Student: The target is a TerB family tellurite resistance protein from Azospirillum, possibly just one domain of it. Its site combines helical surfaces with neighbouring loops.

The target sequence is MANIDDTPNTASNIGPNEDEAQAVAAGCALLATVEDADPGTVRERLRALLSAANLPPDTLDEAARAFDGHTRHIQDDPTAGEADAMGLLRQVKGDVNAAKRTMETCRDAADGNGGLSPAQAAMARKLCESLNLSPTQFGL

The starting design, a 74-residue minibinder, is SMSPLELIDFVLKVLLRRVRAGGSPLTARQFLQKVFREQVAGVAESQDMSDEERAEAIRLLEERIAEAEAELAQ

This is the structural model for those sequences.
Amino acid sequence: MANIDDTPNTASNIGPNEDEAQAVAAGCALLATVEDADPGTVRERLRALLSAANLPPDTLDEAARAFDGHTRHIQDDPTAGEADAMGLLRQVKGDVNAAKRTMETCRDAADGNGGLSPAQAAMARKLCESLNLSPTQFGL
Amino acid sequence: SMSPLELIDFVLKVLLRRVRAGGSPLTARQFLQKVFREQVAGVAESQDMSDEERAEAIRLLEERIAEAEAELAQ
Repeated sequence: MANIDDTPNTASNIGPNEDEAQAVAAGCALLATVEDADPGTVRERLRALLSAANLPPDTLDEAARAFDGHTRHIQDDPTAGEADAMGLLRQVKGDVNAAKRTMETCRDAADGNGGLSPAQAAMARKLCESLNLSPTQFGL
Repeated sequence: SMSPLELIDFVLKVLLRRVRAGGSPLTARQFLQKVFREQVAGVAESQDMSDEERAEAIRLLEERIAEAEAELAQ
């Protein structure tokens, strides 16, 4: 993966960077395992968003595996699984722009056609708190 | 699992949101084109479709991408 030196437009990066892929996978898994969520659909969207952001194929594959691992862990042991995923998500907390890109990507992967369900919105607010971000900037 | 058209629609929705929030329309169009090409390649390689079904699926994708690019340009 490379940061492409770009272009007259300051908003050219509209997706996550390679270093954020693991945090994105963890956040997506948290949103995919709440009540009535469909992890398979979130996984497909996650892959599409990372591919659209031009992340390397190996990084995409690693993120998908991490998503699957977090999902299984949360389903098997919700307390421990949630804590581990939140811990990994928090690794981007020290860079506000990385935290924002991560949160935007997770929200987008979970938000199919009708917005987030109430359970997903509640979890999304927890992600914002964990990242020290205001929920209102993500429509929460 | 999402159909190719559903995936295009999902990605378009996300890109429109990001452009409305200040993202680059040119970059968004490039991402949409990348996703479109991946979907066309997947349809072209599908063993579950007849040649006629593949051609029709690709035609529908081409039609949808033209509409989606027009939406991004607004």

How should I read the results?

Tutor: Every structure, and every gain, loss or tie, is a computational estimate rather than a measurement. Each round is compared with the parent sequence, the best design so far. Edits always name binder residues.

Student: What does S1E+R17H do in round 1?

Tutor: Computed binding goes down. In the binder's first helix, R17 forms salt bridges with target D108 and D111, despite lying near the positive R107. Histidine, shorter and mostly uncharged, loses those bridges and only grazes R107. At the binder's loop tip, S1 hardly reaches target E44, whereas E1 rests against it, pairing like charges. Either edit could be costly.

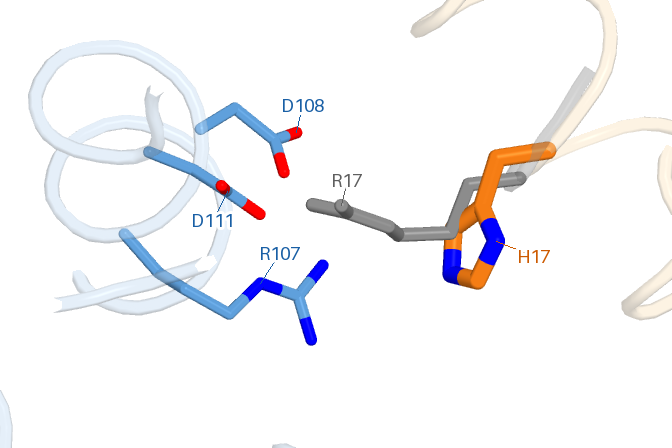
R17H beside target R107, D108 and D111, with the old side chain gray, the new one orange and target residues blue. Each close-up shows one of several predicted models, with close polar atoms joined by dashes; the text follows the consensus of the predictions, so the two can differ.

Student: And K34N, in the binder's second helix?

Tutor: It is superior by the score and enters the parent sequence. K34 hydrogen-bonds to target S51, including its backbone, and lies against N54. N34 instead touches target A52 and hydrogen-bonds to its backbone. A short, neutral amide may suit this close approach better than a long, flexible lysine.

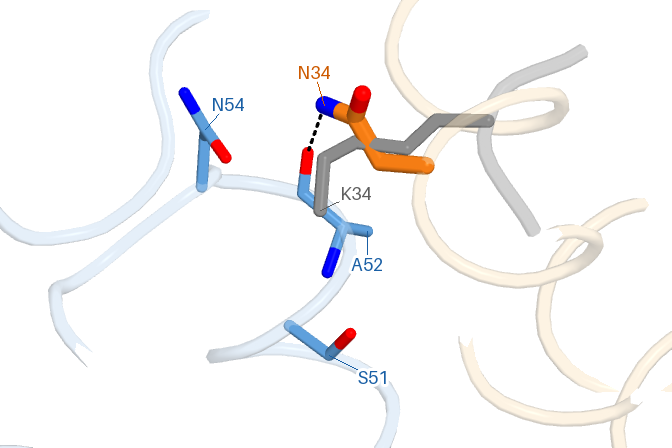
K34N with target S51, A52 and N54.

Student: Round 3 tries G22R, in the loop between those helices.

Tutor: Computed binding drops sharply. G22 only brushes target S12, while R22 gains a salt bridge with target E104, so the contacts don't explain the loss. Perhaps the loop needs a backbone shape that glycine adopts easily.

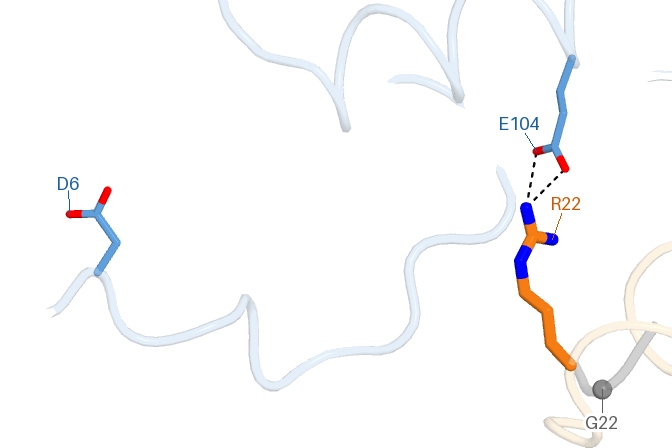
G22R with target D6 and E104.

Student: What about G23R+S24G, further along that loop?

Tutor: The pair is inferior by the score. G23 skims target S12 and N13, whereas R23 makes a backbone hydrogen bond to N9 and a salt bridge with E104. Meanwhile, S24's backbone hydrogen bond to target N13 disappears, leaving G24 faintly touching N9. That loss or a looser loop may outweigh the gains, but the edits aren't separated.

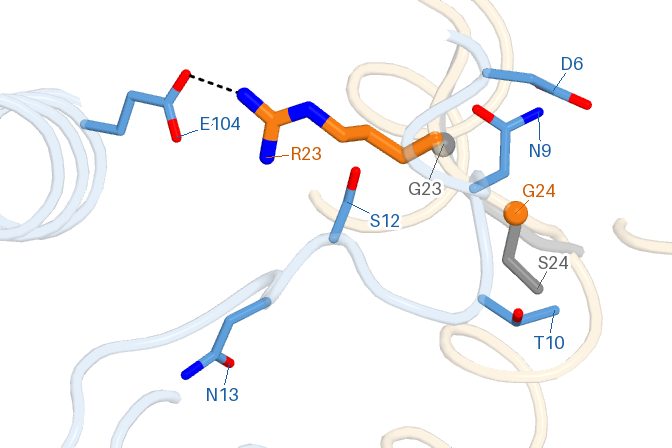
G23R+S24G with target D6, N9, T10, S12, N13 and E104.

Student: How does R17M fare?

Tutor: Computed binding falls. Methionine is long but neutral, so it gives up the salt bridges to target D108 and D111 and just grazes D108. Escaping the like charge of target R107 apparently doesn't compensate.

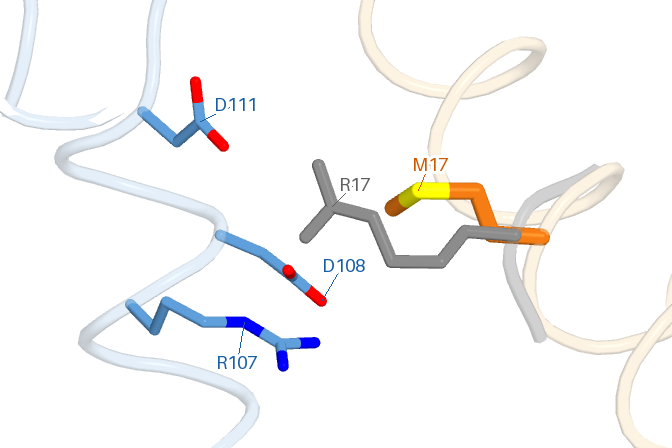
R17M with target R107, D108 and D111.

Student: Round 6 puts leucine there, R17L.

Tutor: This is also inferior by the score. L17 loses the same bridges and finds no lasting hold on the target. Together with methionine, it suggests that this acidic patch rewards positive charge more than hydrophobic bulk.

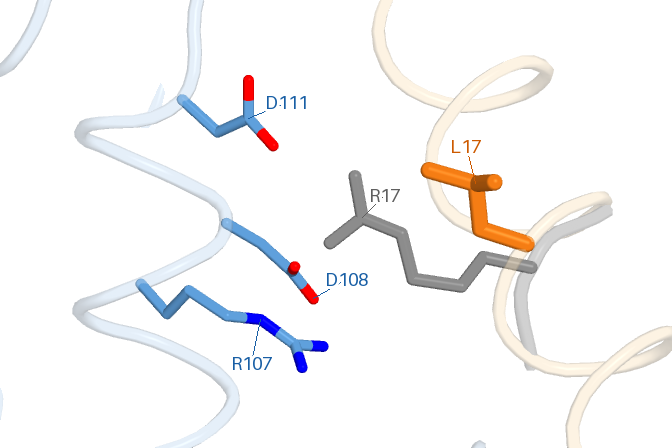
R17L with target R107, D108 and D111.

Student: What happens with L7K+A28Q?

Tutor: Computed binding declines. L7, in the first helix, lies against target E44, but K7 makes no persistent contact, despite having the opposite charge to E44. In the second helix, A28's faint touch on target N13 vanishes with glutamine. Binder F10 picks up target A48. Losing the leucine's fit is a plausible cause, though Q28 may contribute.

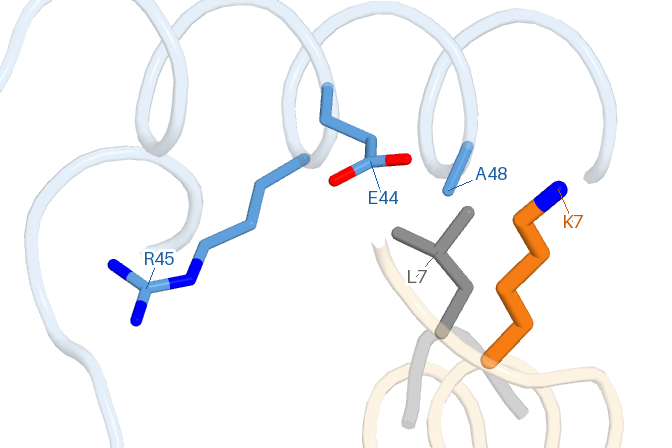
L7K with target E44, R45 and A48.

Student: And M2R+A28I in round 8?

Tutor: The design is far inferior by the score. M2, in the opening loop, sits against target E44 and makes a backbone hydrogen bond to it; R2 keeps neither interaction. I28 loses alanine's marginal contact with target N13. M2 may anchor this end of the binder, although a bulky isoleucine could also disturb the fit.

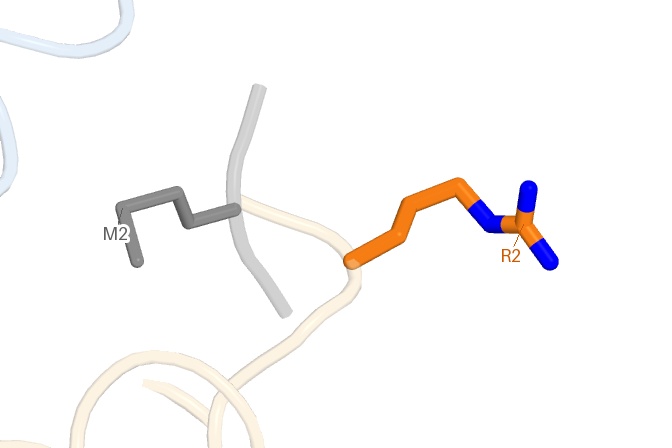
M2R with the old binder laid onto the new pose, where no target residue is close enough to be drawn.

Student: Round 9 combines R17H+G23Y.

Tutor: Computed binding is about level, and the parent sequence stays. H17 again forfeits the bridges to target D108 and D111. Where G23 hardly met the target, Y23 lays its ring against T10, N13 and I14 and hydrogen-bonds to E104. These gains may offset the loss, but tyrosine isn't tested alone.

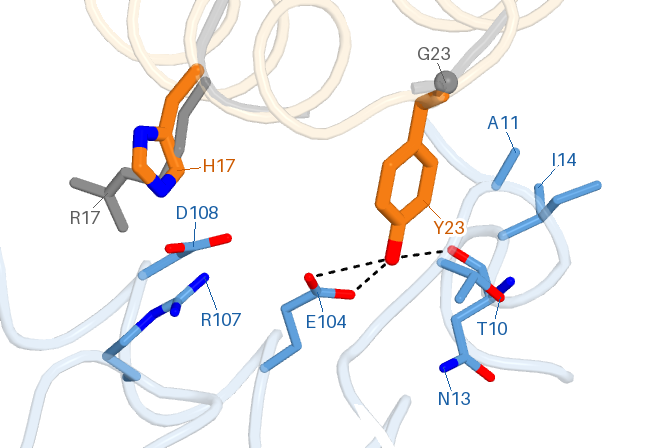
R17H+G23Y with target T10, A11, N13, I14, E104, R107 and D108.

Student: What comes of F31A+E38D, both in the second helix?

Tutor: Computed binding goes up substantially, and both edits are carried forward. F31 spreads across target N13, I14, G15, A52 and A53, while A31 touches just I14 and A52. D38 preserves E38's salt bridge with target R47 and its contact with S51. The contacts alone don't explain the gain. Smaller side chains might let the helix settle more comfortably, but neither edit can claim the credit alone.

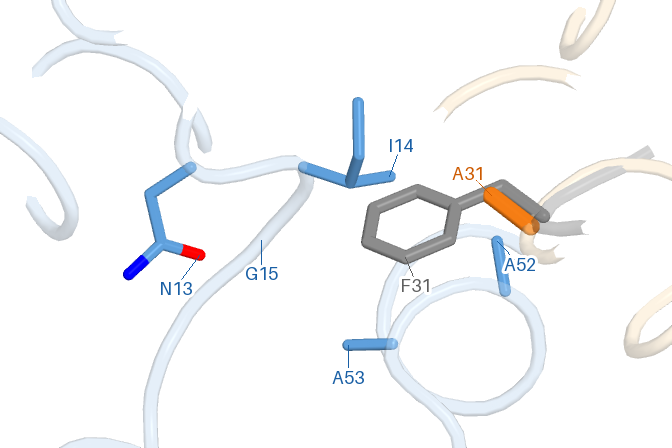
F31A with target N13, I14, G15, A52 and A53.

Student: How does A31R+N34D compare with that parent sequence?

Tutor: By the score, it is much inferior. R31 only skims target I14, A52 and N54, replacing alanine's close fit. D34 loses asparagine's contacts with A52 and N54, including the hydrogen bond to A52's backbone; aspartate has no side-chain NH to donate. Elsewhere, binder K13 gains a salt bridge with target D111 and smaller contacts come and go. Charge may be poorly suited to this largely nonpolar patch.

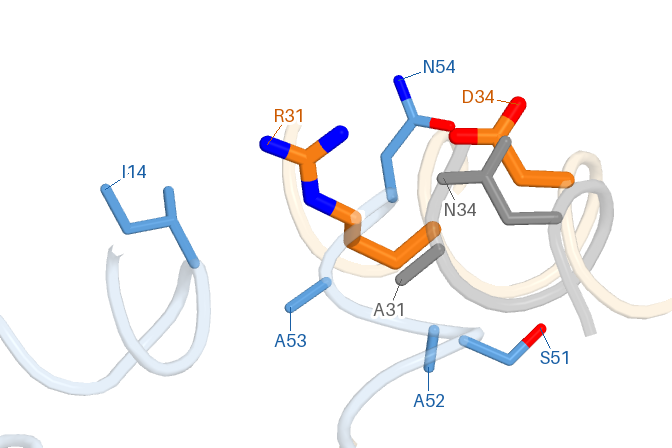
A31R+N34D with target I14, S51, A52, A53 and N54.

Student: Round 12 is G23M alone.

Tutor: It is roughly tied by the score and isn't kept. Methionine reaches the hydrophobic target I14, where glycine merely brushed S12. That added contact seems to bring little by itself.

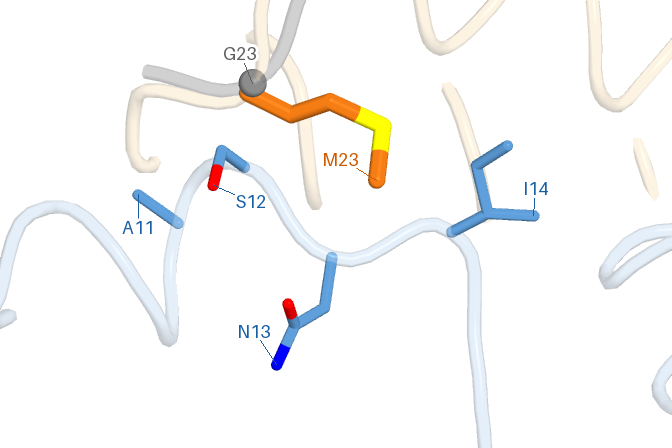
G23M with target A11, S12, N13 and I14.

Student: And A31F+N34K?

Tutor: Computed binding goes down steeply. F31 adds contacts with target N13 and A53, while K34 trades the hold on A52 and N54 for a hydrogen bond to S51. Binder D38 also switches to hydrogen-bonding with S51. This is the starting design with only E38D remaining, which suggests that D38 is not enough and that the smaller residues at 31 and 34 matter.

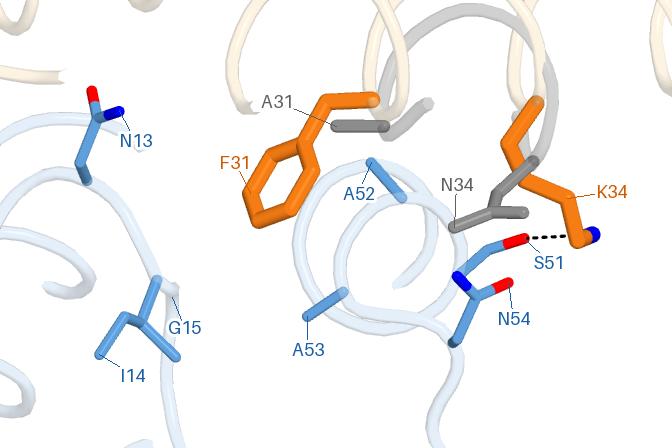
A31F+N34K with target N13, I14, G15, S51, A52, A53 and N54.

Student: What does F10Q+K13D do in the first helix?

Tutor: It is inferior by a wide margin in the score. F10's ring rests against target R45, L49 and D108, whereas Q10 offers only a hydrogen bond to R45. K13 hydrogen-bonds to the backbone of target G112; D13 loses this and puts negative charge near an acidic stretch. Binder R37 gains a hydrogen bond to target N54, but the lost nonpolar cover, the reversed charge or both probably outweigh it.

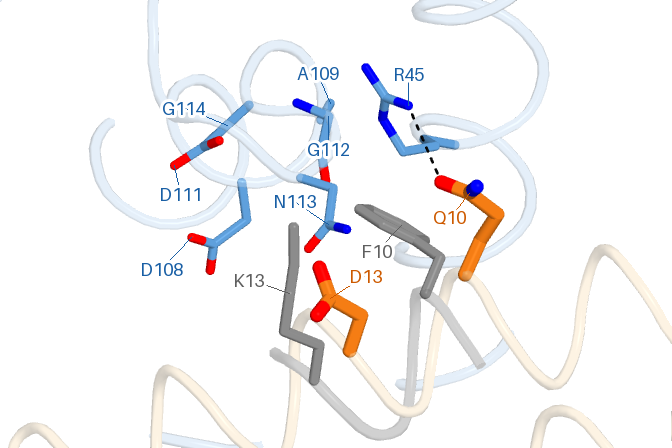
F10Q+K13D with target R45, D108, A109, D111, G112, N113 and G114.

Student: Round 15 tries G23M+V35A.

Tutor: Computed binding rises, and this becomes the parent sequence. M23 again reaches target I14. In the second helix, V35 touches target A48 and A52, while A35 retains only A52. Binder L7 gains contact with target R45, and R17 loses its bridge to D111. Since G23M alone is neutral on the same parent sequence, V35A seems to make the difference, alone or in concert with M23, perhaps by easing a tight fit.

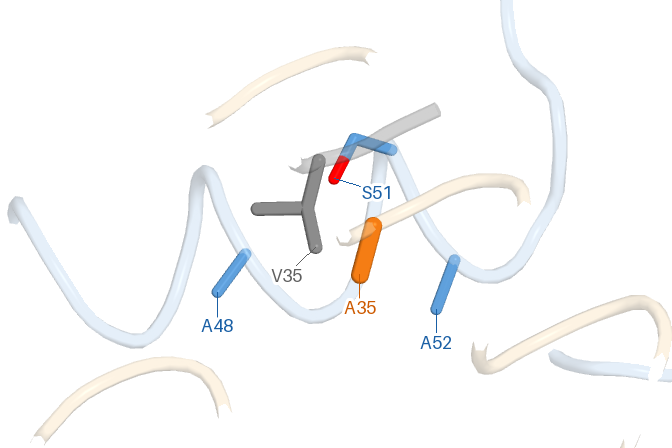
V35A with target A48, S51 and A52.

Student: What about A31F+A35N?

Tutor: That pair is inferior by the score. F31 adds target G15 to alanine's contacts. N35 still touches A52 and gains hydrogen bonds to target S51 and the backbone of A48. Binder R17 regains D111, but L7 loses target R45 and M23 loses I14. The added bulk may shift the binder enough to cancel the value of the new bonds.

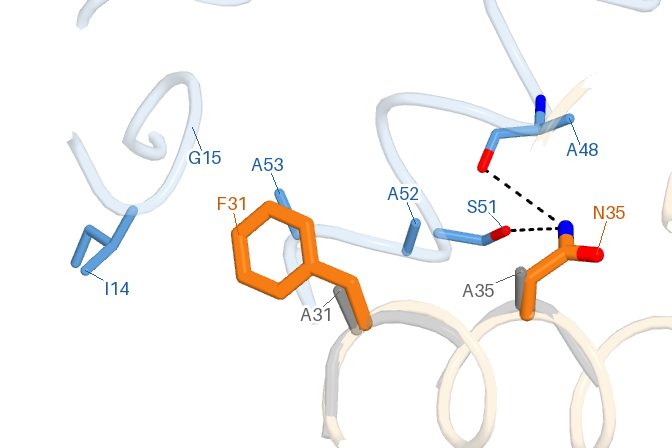
A31F+A35N with target I14, G15, A48, S51, A52 and A53.

Student: Which design comes out best overall?

Tutor: The one from round 15, carrying G23M+F31A+N34's amide from K34N, together with V35A+E38D. It is far superior to the start by the score, and its predicted interface is confident.

Its sequence is SMSPLELIDFVLKVLLRRVRAGMSPLTARQALQNAFRDQVAGVAESQDMSDEERAEAIRLLEERIAEAEAELAQ

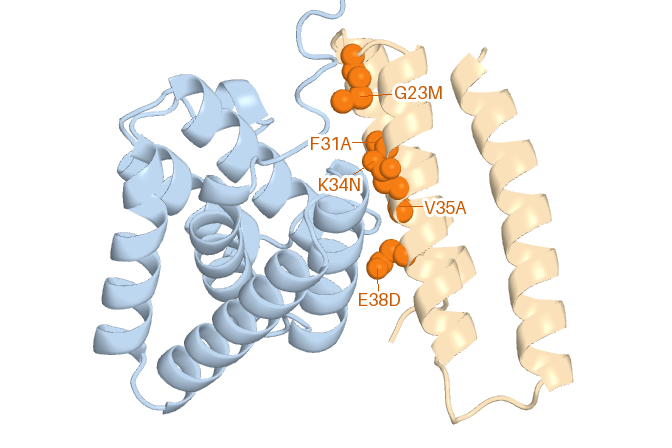
The whole final complex, with the target pale blue, the binder pale orange and side chains that differ from the start as orange spheres.

Student: So what does this target want from a binder?

Tutor: The predictions favor nonpolar side chains along the target helix running from T41 to L49, supplied by binder M2, L7, F10, V11 and V14. They favor positive residues facing the target's acidic stretch: R17 and R18 pair with D108, while K13 reaches the backbone of G112. Among these, only R17 is tested by itself.

On the binder's second helix, they favor compact residues: alanines at 31 and 35 against target A52, asparagine at 34 bonding to its backbone, and an acid at 38 facing R47. Binder T27 and M23 cover target I14, though methionine shows no benefit alone.

The predictions argue against replacing R17 with a hydrophobic residue or G22 with arginine. With less certainty, because the edits come in pairs, they discourage bulk at 31 and 35, and charged or polar replacements at 2, 7 and 10. Extra salt bridges and hydrogen bonds do not reliably raise computed binding here; a comfortable fit appears to matter more.